User: Which surface of the target does this nanobody cover? The target is a type II toxin-antitoxin RelE/ParE family toxin from Planctomycetota, or possibly one domain of it.

Target: MSLPVVLGPRAQADLRDAFTWYEQQQAGLGRRCLADIGVTFRHIGLFPQGYQQVEGDVRAAPTHRFPYRVYYRLLANEVYVLGVLPDRTDPRHHQRRLARD

Starting nanobody: QVQLQESGGGLEQAGDSLRLSCAASGLTVKFLASGWFRQAPGKEREFVAYIWYFDGFTYYTNSVKGRFTISRDNAKNTVYLQMNSLKPEDTAVYYCARLAFDRTSGPAELIDYWGQGTQVTVSS

Predicted complex (target, then binder):
């Protein structure tokens, strides 16, 4: 039995940004990137305690084909996705986004 | 299942306008975003425009900015693409796509739904 996965507004903006960036690199890559992130969302819902805590109660799950991490909290009856940010090798602003929850 | 139906395609002259519609029917799913893609002969399908439902934010590919406008009517579950100042380069099959967070078949996942496409032909 999986927990519901809830996407906060930051996570939704992160999906939009990921799509836009990869689709600008090559037609179709944005769609593939979102599909890969979606697989990670499914896995988090199935195994919400299966990924390492990285700061406080925030957990991080890596995507498989694209270089992203899904940051989430496990709440009483749901998984709350805080953000979907590039890996550390991408210099985007992931630290600032996570600091404000 | 969700079914998407595009309409409004046709033959136009350069400089004319055309409005495409994409109605969704079937299951009641929450869409995160809806958008339009197009595919010209011999080319890969390319992104045209998206609208994100949570904040209404829109994105456009550079070649259509200022000419195309995406909009939605949630009561009719319909997304529109207003295409102004058409150019021959806009000739393509236009596809509606919608991104959903589907929970009806088990674990939550992101799924895109696609329409069949509608032909837009722009002659000079």

Advisor: It covers a strand near the target's N-terminus, including V5 and L7, and a helical surface where L15, F19, L34 and F41 lie among R16, R31 and R42. The binder's CDR2 meets the stretch from Q12 to T20, while CDR3 reaches the strand and L34 to L46. Numbering runs sequentially along each chain, not by an antibody scheme. All structures and binding outcomes here are computed from models, not measured.

User: Replacements are all in the binder, and each trial is compared with the best design so far. What does L110→I do in CDR3?

Advisor: L110 rests against the target's L15, G38 and F41. Predicted binding is about unchanged, so leucine stays. Isoleucine keeps G38 and F41 and trades L15 for L34, apparently an even exchange between similar hydrophobic side chains.

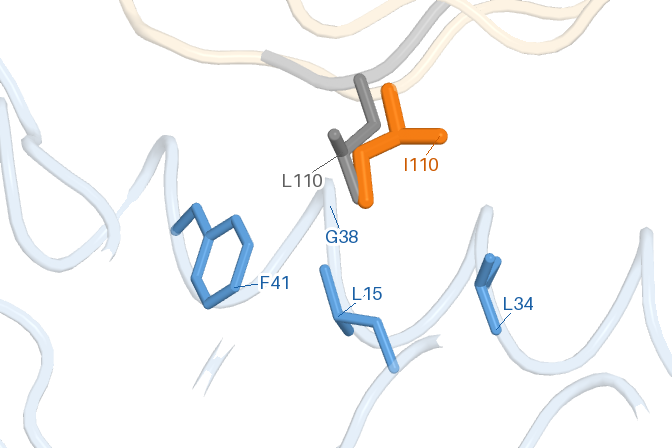
L110→I beside target L15, L34, G38 and F41, with the old side chain gray, the new one orange and target residues blue. In every panel, a dashed line is a polar contact in that particular model; the text goes by what most predictions agree on, which may be fewer bonds.

User: What about L32→W in CDR1?

Advisor: L32 only grazes target L7, Q12 and L15. The variant underperforms badly in silico and is dropped. No reliable binding arrangement emerges, perhaps because the large indole ring has no room.

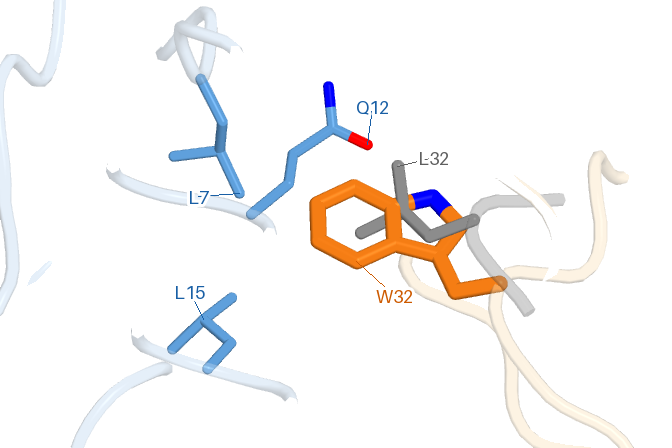
L32→W with target L7, Q12 and L15.

User: And L99→E together with L110→S?

Advisor: In CDR3, L99 touches target L34, and L110 touches L15, G38 and F41. The modelled interaction gets weaker, and neither is kept. E99 still meets L34, but S110 has no stable partner, and the binder shifts, losing its P107 and A108 contacts. Polar side chains probably suit this hydrophobic patch poorly, though their effects cannot be separated.

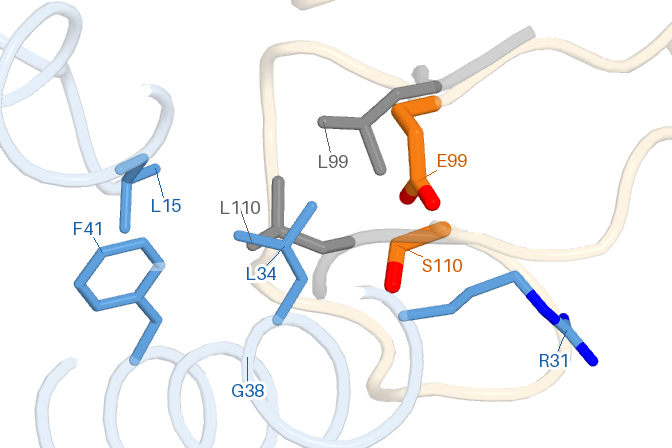
L99→E and L110→S with target L15, R31, L34, G38 and F41.

User: How does F54→V fare in CDR2?

Advisor: F54 lies against target Q12 and A13. Predicted binding is improved, and this becomes the best design so far. Valine touches P9 and Q12, while binder L32 gains Q12 and W52 gains F19. The smaller side chain may let the loops settle closer.

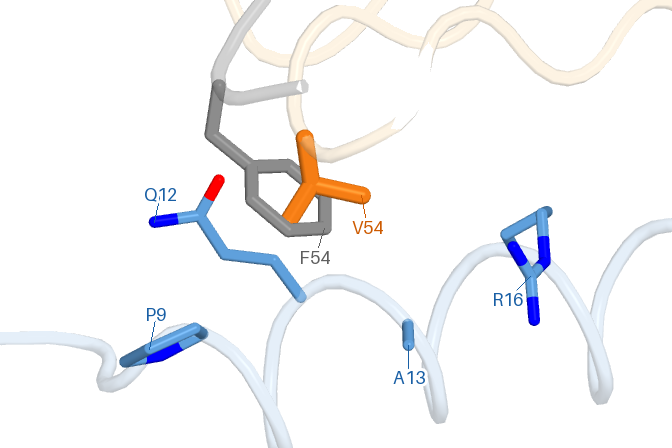
F54→V with target P9, Q12, A13 and R16.

User: What happens with V54→T plus L110→F?

Advisor: V54 contacts target P9 and Q12, and L110 now contacts G38 and F41. The variant is expected to be a much weaker binder and is set aside. T54 loses P9. F110 adds L15, L34 and a backbone hydrogen bond to R31, but the binder's framework residues F37 and F47 lose R31 and F19, respectively. The ring may pry the surfaces apart, though threonine could also contribute.

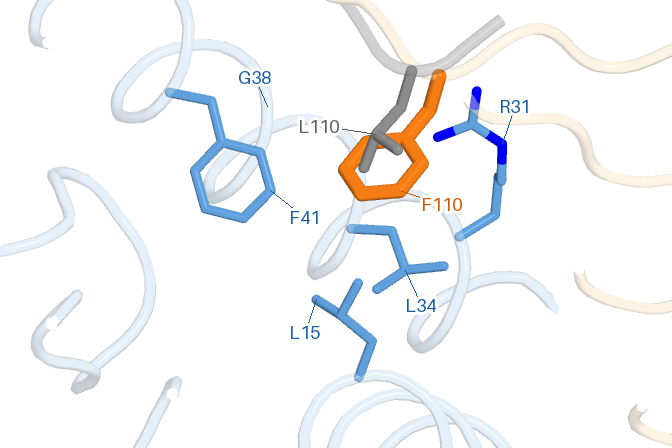
L110→F with target L15, R31, L34, G38 and F41.

User: And G106→F in CDR3?

Advisor: G106 makes no lasting contact with the target. Predicted binding is sharply reduced, so glycine stays. Phenylalanine reaches target S2 and L46, but binder R103 loses its hydrogen bond to the V5 backbone. The loop may need glycine's flexibility or small size.

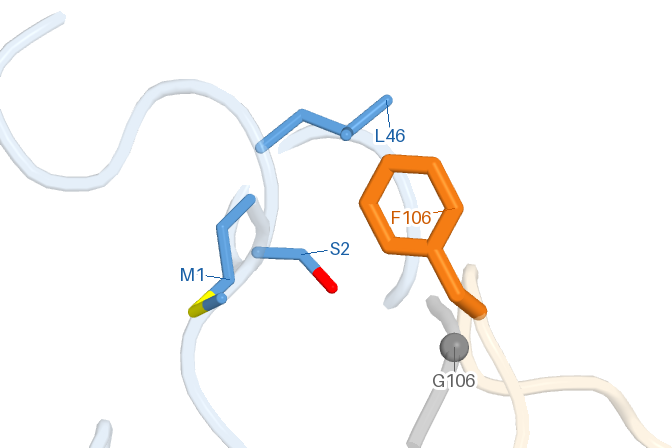
G106→F with target M1, S2 and L46.

User: What comes of pairing D55→I with L110→S?

Advisor: D55 in CDR2 forms a salt bridge with target R16, and L110 sits on G38 and F41. The pair underperforms severely in silico and is discarded. The complex cannot be modelled with confidence. Removing a charge pair and a hydrophobic contact together is a plausible cause, but their shares are unknown.

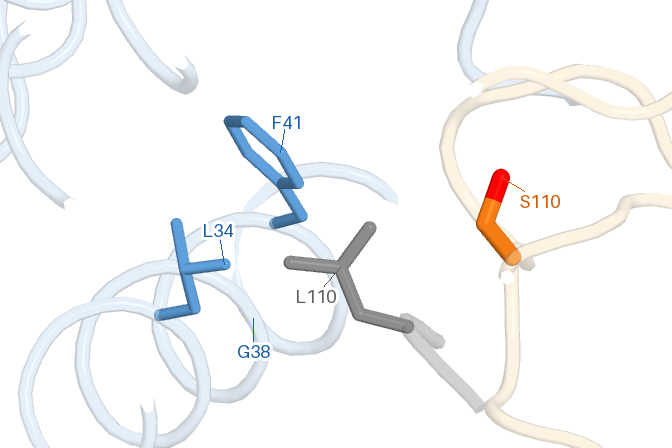
L110→S, with the variant laid onto the earlier design's pose, beside target L34, G38 and F41.

User: And L110→T alone?

Advisor: It replaces the same leucine on target G38 and F41. Predicted binding is far weaker, so leucine remains. Threonine merely brushes L34, A35 and G38, and binder R103 loses its hydrogen bond to V5. A short polar side chain probably cannot fill this site and brace CDR3.

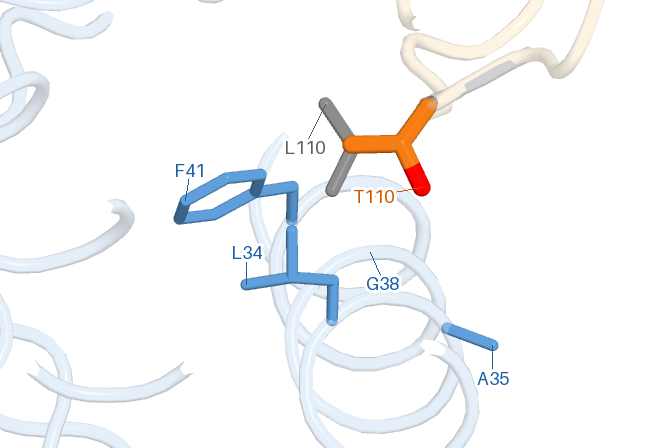
L110→T with target L34, A35, G38 and F41.

User: How about L32→F with L110→I?

Advisor: L32 now touches target L7 and Q12, and L110 touches G38 and F41. The modelled interaction gets much weaker, and both are dropped. F32 finds no stable partner, and the binder shifts, moving I110 to R31 and L34 and costing framework contacts. Isoleucine was tolerated alone, which casts suspicion on the ring at 32, although that trial preceded F54→V.

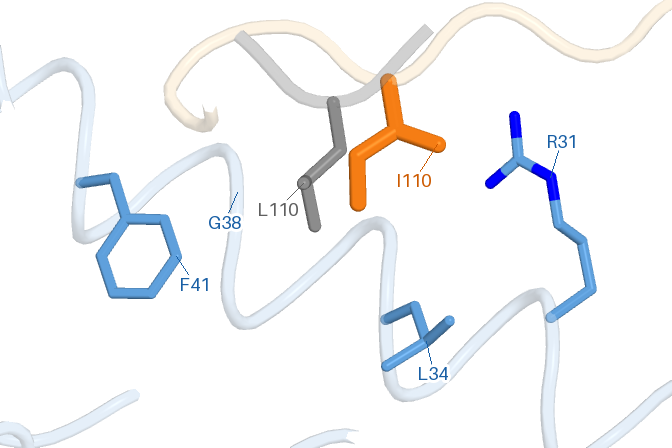
L110→I with target R31, L34, G38 and F41.

User: What does F101→L do in CDR3?

Advisor: F101 nestles against target V5, L7 and F41. The variant outperforms the best design so far in silico and takes its place. Leucine keeps all three partners, and binder R103 gains P4. A smaller hydrophobic side chain may fit better between strand and helix.

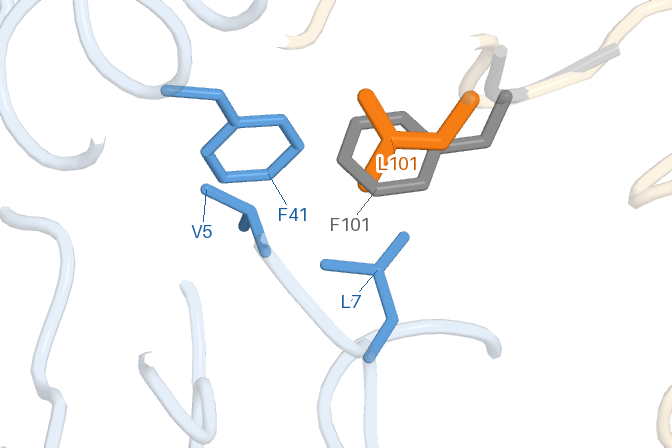
F101→L with target V5, L7 and F41.

User: And F57→S with R103→N?

Advisor: F57 in CDR2 leans on target R16, and R103 in CDR3 on P4. Predicted binding is stronger, and both are carried forward. S57 hydrogen-bonds to R16, N103 keeps P4 and restores the hydrogen bond to the V5 backbone, and binder P107 gains S2. Short polar side chains seem to suit these partners, but neither replacement can be credited alone.

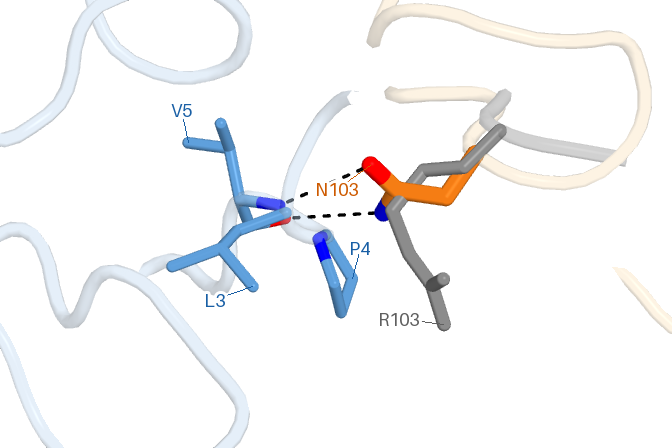
R103→N with target L3, P4 and V5.

User: What about V54→I?

Advisor: V54 rests on target P9 and Q12. The modelled interaction stays about the same, so valine is retained. Isoleucine touches the same pair, and its extra carbon seems to add nothing.

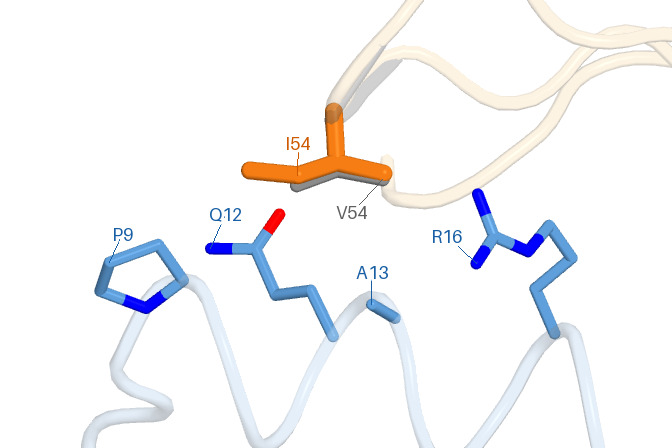
V54→I with target P9, Q12, A13 and R16.

User: And L32→K?

Advisor: L32 contacts target L7 and Q12. Predicted binding is essentially unchanged, and leucine stays. Lysine keeps only Q12, while binder Y59 gains F19 and L110 gains L15. A flexible chain may fit where rigid aromatic rings do not.

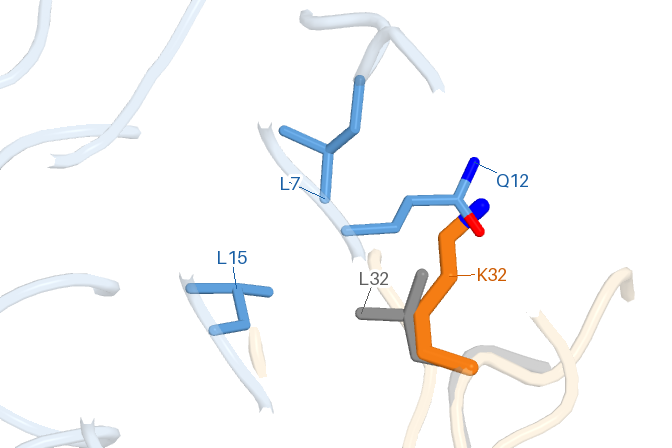
L32→K with target L7, Q12 and L15.

User: How does Y59→L fare in CDR2?

Advisor: Y59 spans target T20, E23 and Q24. The variant performs about equally in silico and is not adopted. Leucine touches F19 and T20, so new hydrophobic packing may offset the lost contacts.

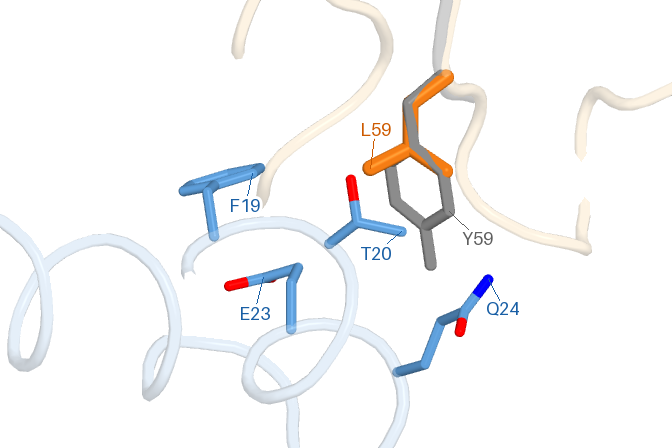
Y59→L with target F19, T20, E23 and Q24.

User: What happens with A108→F in CDR3?

Advisor: A108 touches target V5. The variant is expected to be a far weaker binder, so alanine stays. The ring adds F41 and R42, but binder L101 loses V5 and L32 loses L7. The bulk probably crowds its neighbours off the strand.

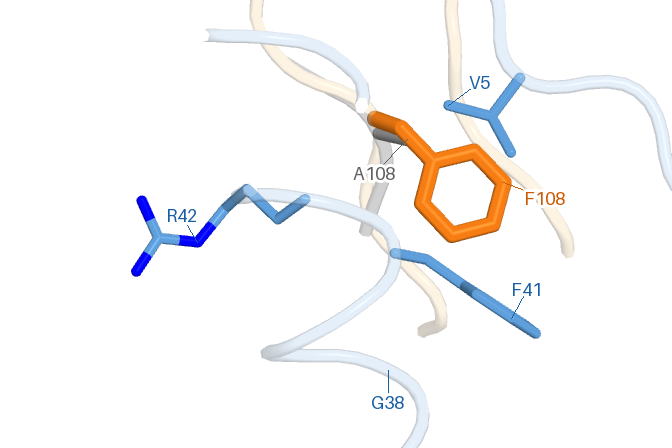
A108→F with target V5, G38, F41 and R42.

User: And N103→H with D112→E?

Advisor: In CDR3, N103 touches target P4 and hydrogen-bonds to the V5 backbone, while D112 forms a salt bridge with R31. Predicted binding barely changes, and neither is kept. Both polar links survive, which probably explains the tie, although H103 adds packing on V5 and binder W114 loses R31.

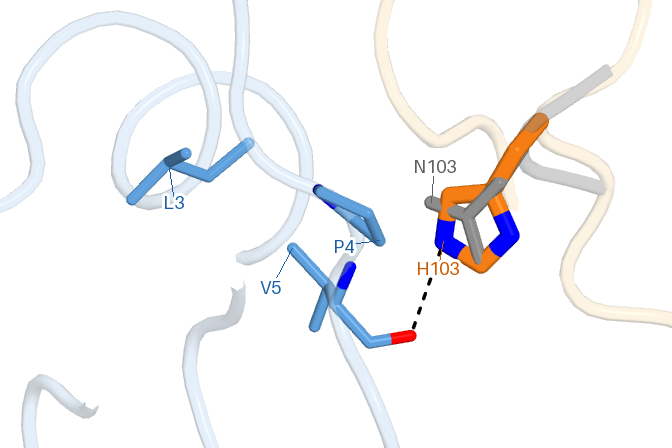
N103→H with target L3, P4 and V5.

User: Which design comes out best overall?

Advisor: The one carrying F54→V, F57→S, F101→L and R103→N. Its interface is modelled with confidence, and it is expected to be a much stronger binder than the starting nanobody.

Final sequence: QVQLQESGGGLEQAGDSLRLSCAASGLTVKFLASGWFRQAPGKEREFVAYIWYVDGSTYYTNSVKGRFTISRDNAKNTVYLQMNSLKPEDTAVYYCARLALDNTSGPAELIDYWGQGTQVTVSS

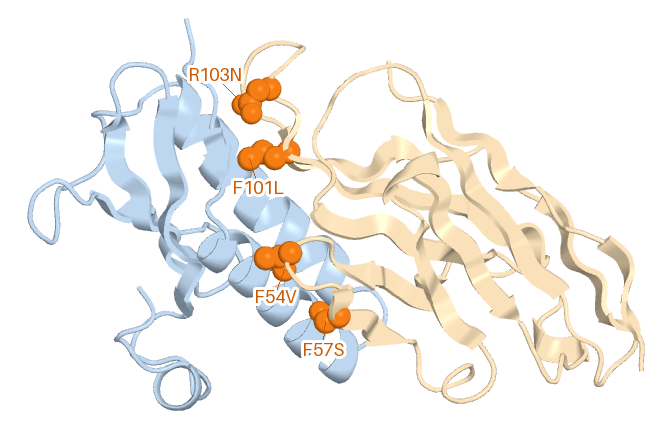
The whole final complex, with the target pale blue, the binder pale orange and side chains that differ from the start as orange spheres.

User: What does this target want from a binder?

Advisor: The predictions favor medium-sized aliphatic side chains on its hydrophobic patches: binder L101 against V5, L7 and F41, L110 against L34, G38 and F41, and valine or isoleucine at 54 against P9 and Q12. The binder's aromatic F47, Y50 and W52 cover target F19, though they were never varied.

Around these, the favored design meets the target's arginines with acidic or polar partners: D55 and S57 for R16, E109 for R42 and D112 for R31. A hydrogen-bonding side chain at binder position 103, asparagine or perhaps histidine, links to the V5 backbone.

The predictions argue against aromatic rings at binder positions 32, 106 and 108 and against short polar residues at 110. Less certainly, they disfavor phenylalanine at 110 and removing the charge at 55. Overall, they favor a snug fit over added bulk, which tends to disturb contacts elsewhere.